User: The target is a DUF7662 domain-containing protein from Phyllobacterium, possibly just one domain of it: MTKYAGLTDYLKRRTEGELTLTFDEIAAIINGYLPKSAEQSQYWEDAAKMCAGHKASQRAGYKTYLVHGNDKVRFIRS

The starting binder is an antibody Fv: VH: QVQLVQSGAEVKKPGASVKVSCKAFGYTFTNYVMHWVRQAPGQGLEWVGWISPHRGDTRYAQKFQGRVTMTRDTSISTAYMELSRLRSDDTAVYYCARSLQGMYATLASWGQGTMVTVSS VL: DIQMTQSPSSVSASVGDRVTIACQASQYIDNRLNWYQQRPGKAPQLLIYKADSLHSGVPSRFSGSGSGTDFTLTINSLQPEDFATYYCQQGYKGRVTFGGGTKLEIK

Structure prediction before any mutation:
Amino acid sequence: MTKYAGLTDYLKRRTEGELTLTFDEIAAIINGYLPKSAEQSQYWEDAAKMCAGHKASQRAGYKTYLVHGNDKVRFIRS
Amino acid sequence: QVQLVQSGAEVKKPGASVKVSCKAFGYTFTNYVMHWVRQAPGQGLEWVGWISPHRGDTRYAQKFQGRVTMTRDTSISTAYMELSRLRSDDTAVYYCARSLQGMYATLASWGQGTMVTVSS
Amino acid sequence: DIQMTQSPSSVSASVGDRVTIACQASQYIDNRLNWYQQRPGKAPQLLIYKADSLHSGVPSRFSGSGSGTDFTLTINSLQPEDFATYYCQQGYKGRVTFGGGTKLEIK
């Protein structure tokens, strides 16, 4: 089981149509560290990059957006 | 420049509770996990738990589960740790410590410590 | 719970010496190991994170190594300000445990 399965499971348990998580909150959920590339918007926003945090969020039905300047990710149920 | 300023020393009797505060300066309070760590006189460091101020999620060391509550007030950038049913072996300096960005379990910036003395 | 065992518990050394401090985890923790320095009467300060990464402002005479269960802090060419207590700390799977500490004293 990948560390990102924890993010998928967490998001599947949510009932909100939208939520925001800080990088520290995401790291705690996956019991691991986010890579430095997660600081870039394409990590969360560009499906073609196939980044693990993005894919895990997609599996739970969420689109992701990097919140500029605040080290947070916005999750919107698609 | 990150700064964590803790509340002053406390003297308590066994069975009482204590609530220590940690006010954060110089960064966005809600972006970082806040840890609490204690150190009994002449002893090593002991982790108590952490809180994420953004959503208020907590994780406590097993030893303290049921006796500790960590909270925060985001409007004043302040974290709190309350320890109940105090006993003499809870005598320690209690530190708050902020995480390193993206590394929730790395304690990068520390408060000055709060001495809590429990004696009859 | 993951136990962290530090050795030695104390060491005497002279300015200019090289010192190594060992830390062993009771189970696999990958590279989730941090090192702290605590001077008498002061709060701890982060030295090394992720086993081998130097925190900002930490002198290059400090280095860390290891992964899995066995970790080492090395201090090259000791300076007077390095006489302090050193702690390792694991942060694997969302919980934290500190080692017992290693007191470094001037000879």
């Amino acid at each position: 089981m990948t560390k990102y399965a924890g993010l998928t499971d967490y998001l599947k348990r949510r009932t909100e149509g939208e939520l925001t998580l800080t990088f520290d909150e995401i790291a705690a959920i996956i019991n691991g560290y986010l890579p430095k590339s997660a600081e870039q918007s394409q990590y969360w926003e560009d499906a073609a990059k196939m980044c693990a945090g993005h894919k895990a969020s997609q599996r739970a039905g969420y689109k992701t957006y990097l919140v500029h300047g605040n080290d947070k990710v916005r999750f919107i149920r698609s | 420049q990150v700064q964590l300023v803790q509340s002053g020393a406390e003297v308590k009797k066994p069975g009482a509770s204590v609530k220590v505060s940690c006010k954060a300066f110089g960064y966005t309070f809600t972006n970082y996990v806040m840890h609490w760590v204690r150190q009994a006189p002449g002893q090593g460091l002991e982790w108590v738990g952490w809180i994420s101020p953004h959503r208020g999620d907590t994780r406590y060391a097993q030893k303290f589960q049921g006796r500790v509550t960590m909270t925060r007030d985001t409007s004043i950038s302040t974290a709190y740790m309350e320890l109940s049913r105090l006993r003499s072996d809870d005598t320690a300096v209690y530190y708050c410590a902020r995480s390193l960005q993206g590394m929730y379990a790395t304690l990068a910036s520390w408060g000055q410590g709060t001495m809590v003395t429990v004696s009859s | 719970d993951i136990q962290m065992t530090q050795s030695p518990s104390s060491v005497s050394a002279s300015v200019g010496d090289r010192v190594t401090i060992a830390c062993q985890a009771s189970q696999y923790i990958d590279n989730r190991l941090n090192w702290y320095q605590q001077r008498p009467g002061k709060a701890p300060q982060l030295l090394i994170y992720k086993a081998d990464s130097l925190h900002s402002g930490v002198p290059s005479r400090f280095s860390g190594s290891g992964s899995g269960t066995d970790f080492t802090l090395t201090i090259n060419s000791l300076q007077p300000e390095d006489f302090a207590t050193y702690y390792c700390q694991q942060g694997y799977k969302g919980r934290v445990t500190f080692g017992g500490g290693t007191k470094l004293e001037i000879k």

Where do they meet?

Reply: The site centres on a target helix bearing Asp24, Glu25, Ala27 and Ala28, flanked by strand residues and by loops carrying Tyr33 and Asp71. Numbering is sequential along each chain, rather than by an antibody scheme. All structures and binding effects here are computed estimates, not measurements.

User: Does heavy Y104E improve complementarity with the target?

Reply: No, predicted binding worsens greatly. Heavy Tyr104, in CDR-H3, rests against target Asp24, Ala27 and Ala28. With glutamate, the antibody cannot be placed reliably. Losing the ring and bringing negative charge near target Asp24 could both hurt.

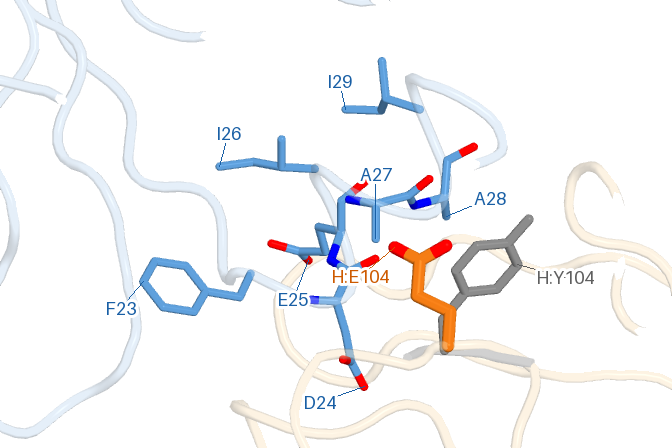
Heavy Y104E is overlaid on the earlier pose near target Asp24 and Ala28, with the old side chain gray, the new orange and target residues blue. In every panel, a dashed line is a polar contact in that particular model; the description keeps to bonds found in a majority of the models.

User: Is heavy L100P/Y104D with light R32S likely to strengthen binding?

Reply: No, it is predicted to bind far more weakly than the start. Heavy Leu100 only grazes target Asp24, but heavy Tyr104 covers the helix, and light Arg32, in CDR-L1, lies against target Tyr33. The variant's placement is uncertain, and the replacements' effects cannot be separated.

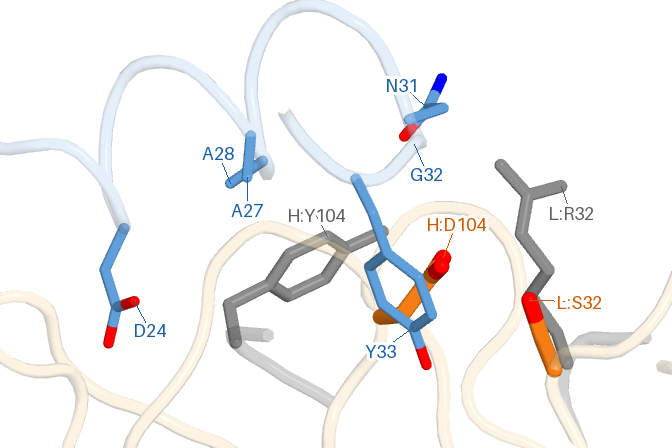
Heavy Y104D and light R32S are overlaid on the earlier pose near target Asp24 and Tyr33.

User: True or false: heavy Y104R binds less tightly than the start.

Reply: True, much less tightly in the prediction, with no dependable binding arrangement. Positive charge might seem suited to target Asp24, but both charges fare badly, suggesting that the target's alanines prefer a nonpolar partner.

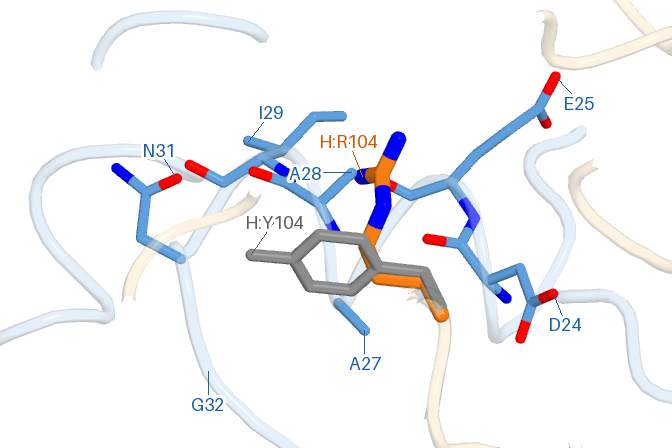
Heavy Y104R is overlaid on the earlier pose beside target Asp24, Ala27 and Ala28.

User: Does heavy H54K/S99Y/Y104N improve the fit?

Reply: No, computed binding is far worse. Heavy His54, in CDR-H2, hydrogen-bonds to target Glu25, and heavy Ser99, in CDR-H3, to target Asp24. Replacing both along with the tyrosine plausibly disrupts the hold on the helix, though the new contacts are unresolved.

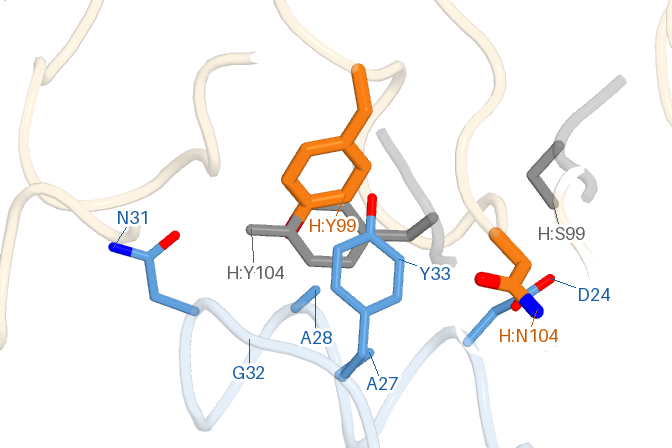
Heavy S99Y/Y104N is shown with target Asp24, Ala27 and Ala28.

User: Is heavy R55Y likely to strengthen binding?

Reply: No, weaker binding is expected, so the start remains the best design so far. Heavy Arg55, in CDR-H2, forms a salt bridge with target Glu16 and contacts target Leu21 and Glu25. Tyrosine would relieve repulsion from target Arg14, but perhaps arginine's reach and charge matter more. No trustworthy pose emerges.

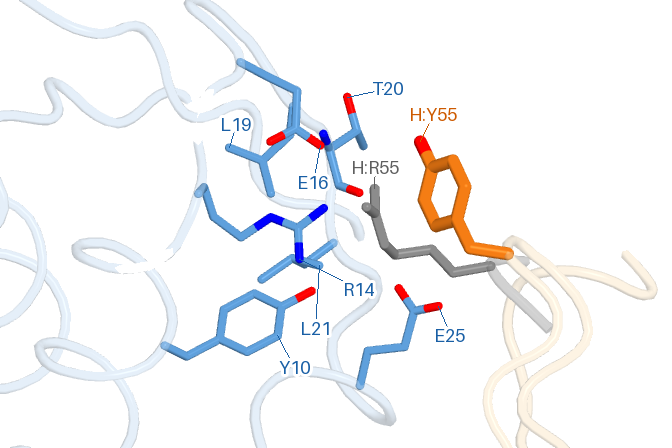
Heavy R55Y is overlaid on the earlier pose near target Arg14, Glu16 and Glu25.

User: True or false: heavy Q101K binds less tightly than the start.

Reply: False; it is predicted to bind far more tightly and becomes the best design so far. Heavy Gln101, in CDR-H3, hydrogen-bonds to target Asp71. Lysine makes that a salt bridge and also lies against target Phe23, so its charged tip and hydrocarbon stem both appear useful. Heavy Arg55 also gains a hydrogen bond to target Tyr10.

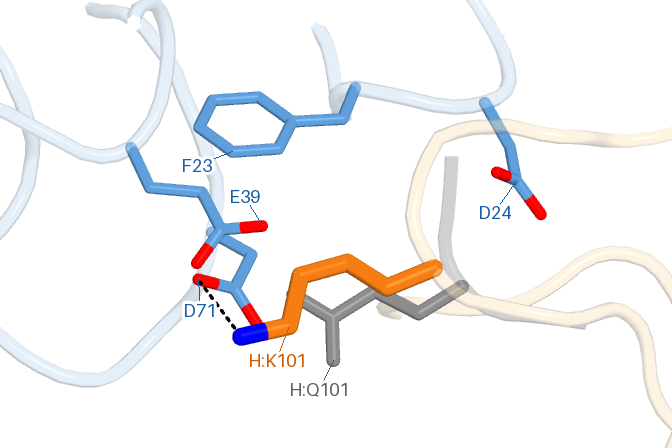
Heavy Q101K is shown with target Phe23, Glu39 and Asp71.

User: Does adding light G94Q improve complementarity?

Reply: No, modelled binding worsens. Light Gly94, in CDR-L3, just brushes target Asn31. Glutamine contacts target Tyr33 and Leu34, hydrogen-bonding to the latter's backbone, but the antibody sits differently. That shift may cost more than the new contacts provide, and glycine stays.

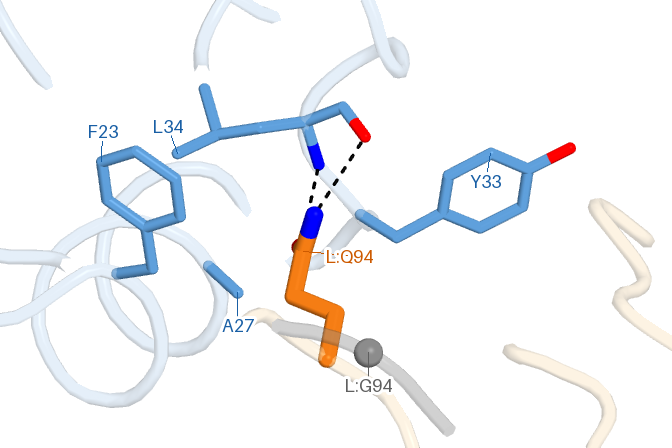
Light G94Q is shown near target Tyr33 and Leu34, with the old binder overlaid on the new pose.

User: Is heavy R55M/G102H/Y104V likely to strengthen binding?

Reply: No, predicted binding falls far below that of heavy Q101K alone, and the pose is uncertain. Methionine cannot reproduce arginine's hydrogen bond to target Tyr10, and valine offers the helix less surface. Histidine may crowd the spot where heavy Gly102, in CDR-H3, makes a backbone hydrogen bond to target Asp24.

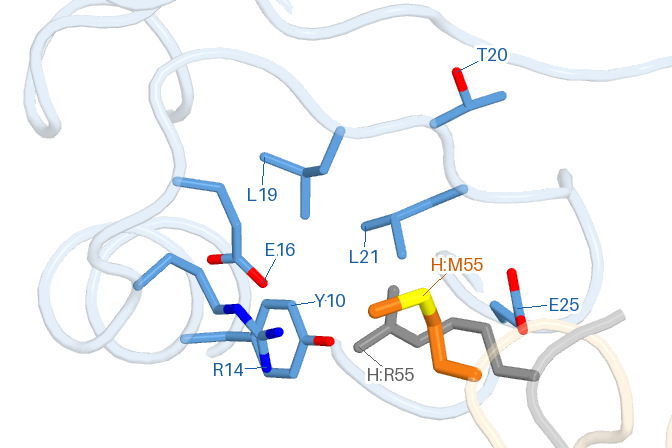
Heavy R55M is shown with target Tyr10, Leu21 and Glu25.

User: True or false: heavy T30W/R55T/G102I binds less tightly than the best design so far.

Reply: True, by a large computed margin. Heavy Thr30, in CDR-H1, hardly reaches target Thr22 and Lys72. The variant adds bulk there and at heavy Gly102 while shortening heavy Arg55. Crowding or lost contacts could be responsible, but no reliable structure distinguishes them.

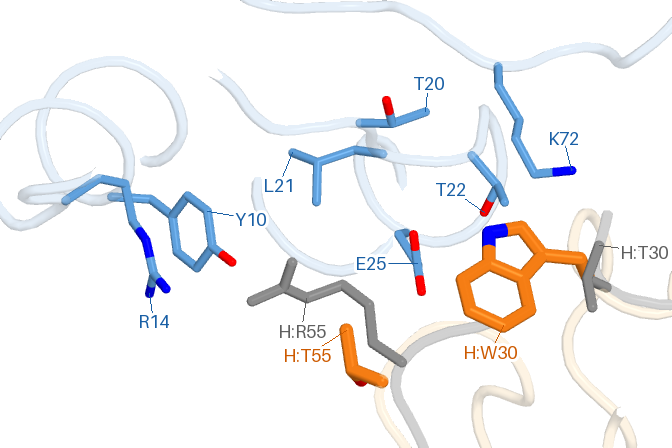
Heavy T30W/R55T is overlaid on the earlier pose near target Thr22, Glu25 and Lys72.

User: Does heavy H54Y/R55G/Y104N improve the interface?

Reply: No, binding is predicted to worsen sharply, with no settled placement. Heavy His54 and Arg55 together cover target Thr20, Leu21, Thr22 and Glu25. Changing them with heavy Tyr104 probably loosens two binding loops at once.

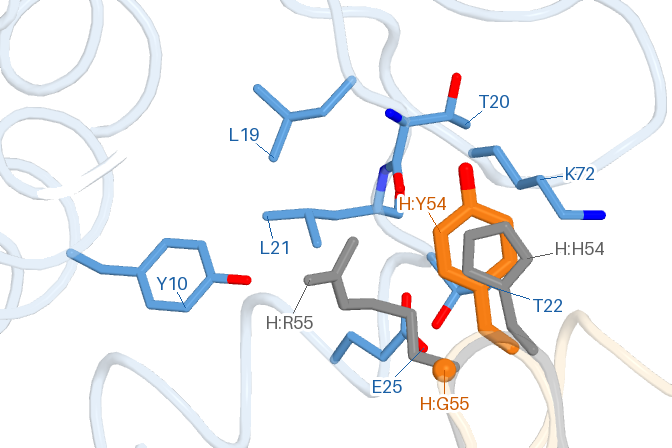
Heavy H54Y/R55G is overlaid on the earlier pose near target Thr20, Leu21 and Glu25.

User: Is heavy R55T/L100D/G102N likely to strengthen binding?

Reply: No, far weaker binding is expected, so only heavy Q101K carries forward. The new contacts are unclear. Threonine lacks arginine's reach, aspartate might repel target Asp24, and asparagine could disturb the backbone bond to that same residue.

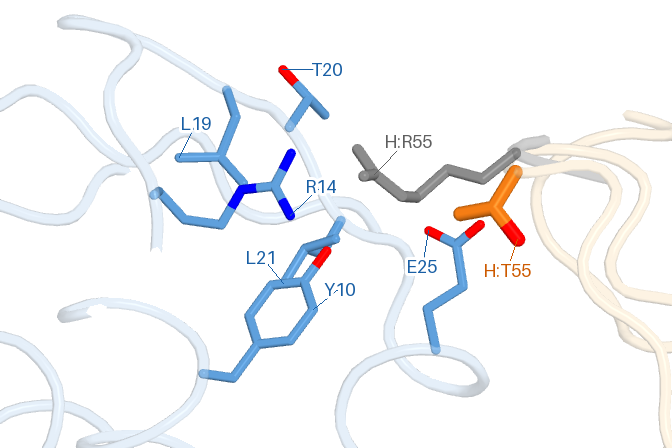
Heavy R55T is overlaid on the earlier pose near target Tyr10, Leu21 and Glu25.

User: True or false: light G91V binds less tightly than the best design so far.

Reply: False; modelled binding is tighter, and the replacement is kept. Neither residue at this CDR-L3 position touches the target consistently, so direct contacts don't explain it. Heavy Gly102 gains a backbone-to-backbone hydrogen bond with target Leu34, while heavy Arg55 loses its bond to target Tyr10. Valine may help position CDR-H3.

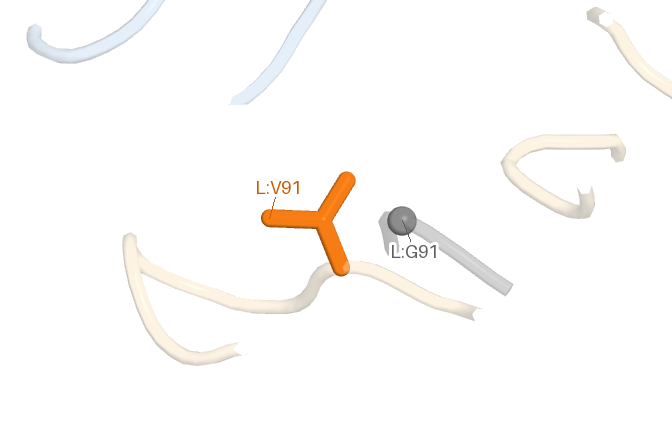
Light G91V is shown with no target residue close enough to draw.

User: Does heavy N31S/T106V with light R32Y improve complementarity?

Reply: Yes, predicted binding improves, and all three are kept. In CDR-H1, heavy Asn31 hydrogen-bonds to target Lys72 and the target Asn70 backbone; serine bonds to target Lys72 and Asp71. In CDR-H3, heavy Val106 presses against target Tyr33, which threonine only grazed. Light Tyr32 retains arginine's contact with that ring and adds target Gly32.

Elsewhere, heavy Arg59 gains hydrogen bonds to target Ala28 and Asn31, and heavy Lys101 trades its salt bridge with target Asp71 for a bond to the target Asn70 backbone. Better nonpolar packing around target Tyr33 may help, but no single replacement can be credited.

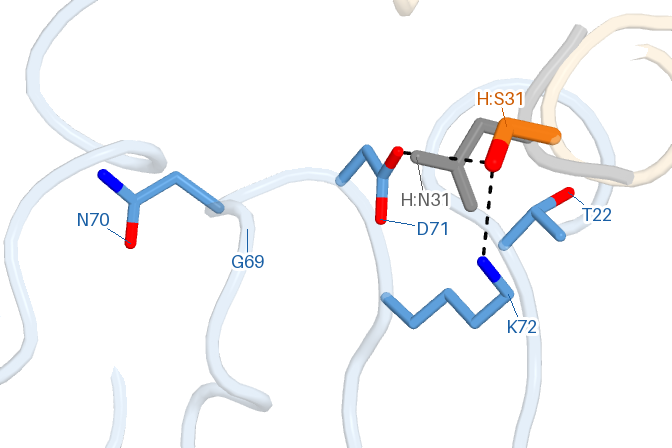
Heavy N31S is shown with target Asn70, Asp71 and Lys72.

User: Is heavy Y104V likely to strengthen this design's binding?

Reply: No, it is predicted to weaken it, so tyrosine stays. Valine still covers target Ala27 and Ala28 but loses tyrosine's packing and backbone hydrogen bond with target Gly32. Heavy Asp57 also approaches the similarly charged target Glu25, although light Gly94 gains a bond to target Asn31. The position seems to need reach as well as nonpolar surface.

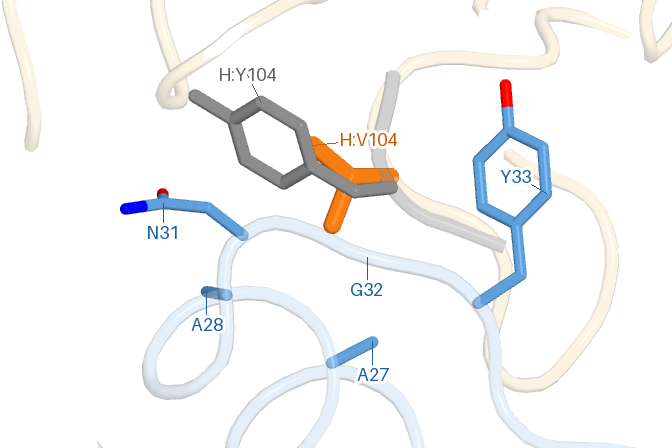
Heavy Y104V is shown with target Ala27, Ala28 and Gly32.

User: True or false: heavy G102F binds less tightly than the best design so far.

Reply: True, computed binding is weaker, and glycine remains. Phenylalanine touches target Phe23, Leu34, Lys36 and Glu39, but the backbone bond to target Asp24 disappears. Heavy Ser31 loses its bond to target Lys72, and heavy Lys101 its contacts with target Asn70 and Asp71. The ring probably displaces its neighbours.

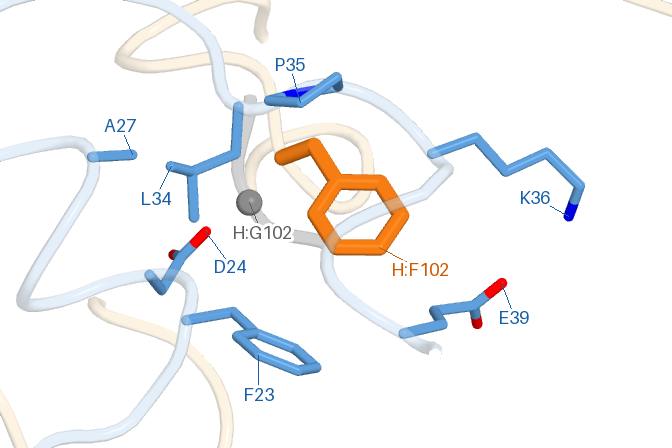
Heavy G102F is shown with target Phe23, Asp24, Leu34 and Glu39.

User: Does light N34L improve the fit?

Reply: No, predicted binding is roughly unchanged, and it is not adopted. Both side chains at this CDR-L1 position only skim target Tyr33. Heavy Tyr104 gains contact with target Asn31, without evident benefit.

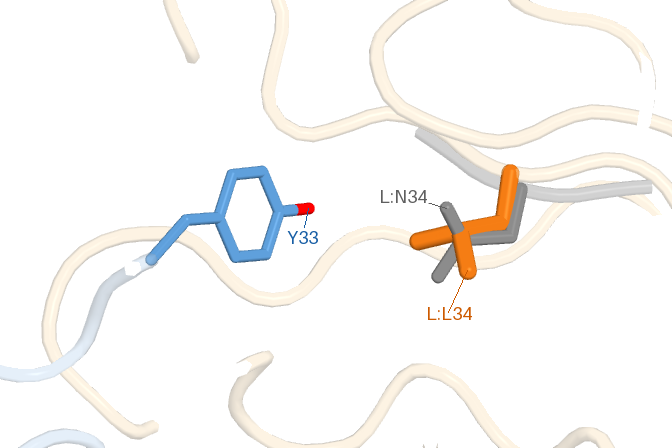
Light N34L is shown with target Tyr33.

User: Which design is best overall?

Reply: The one combining heavy N31S/Q101K/T106V and light R32Y/G91V, predicted to bind far better than the start through a confidently modelled interface: VH: QVQLVQSGAEVKKPGASVKVSCKAFGYTFTSYVMHWVRQAPGQGLEWVGWISPHRGDTRYAQKFQGRVTMTRDTSISTAYMELSRLRSDDTAVYYCARSLKGMYAVLASWGQGTMVTVSS VL: DIQMTQSPSSVSASVGDRVTIACQASQYIDNYLNWYQQRPGKAPQLLIYKADSLHSGVPSRFSGSGSGTDFTLTINSLQPEDFATYYCQQVYKGRVTFGGGTKLEIK

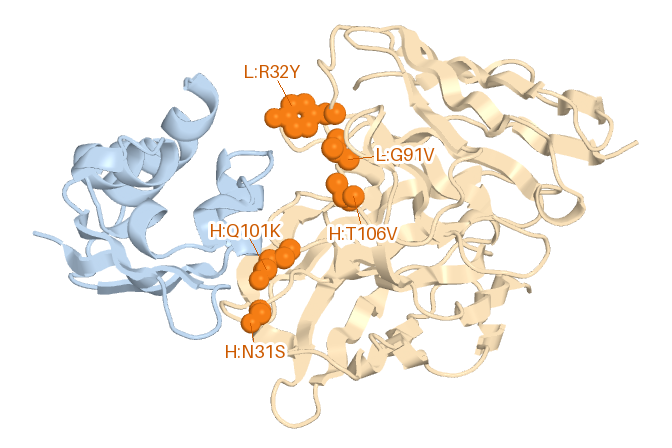
The whole final complex shows the target in pale blue and the binder in pale orange, with side chains that differ from the start as orange spheres.

User: What does this target want from a binder?

Reply: The predictions favor hydrogen-bond donors around the helix's acidic residues: heavy Ser99 and the heavy Gly102 backbone for target Asp24, and heavy Ser52 and His54 for target Glu25. They favor long, positive side chains at heavy Arg55, facing target Glu16, and heavy Lys101, which lies against target Phe23 and Asp71 and forms a salt bridge with target Glu39 in the final design.

They also favor aromatic heavy Tyr104 across target Ala27, Ala28 and Gly32. Target Tyr33 is surrounded by largely nonpolar partners, including heavy Met103 and Val106, light Tyr32 and, in the final design, light Val91.

They argue against charged or smaller residues at heavy 104, bulk at heavy 102, giving up heavy Arg55, and glutamine at light 94. Extra contacts appear worthwhile only when the surrounding interface stays in place.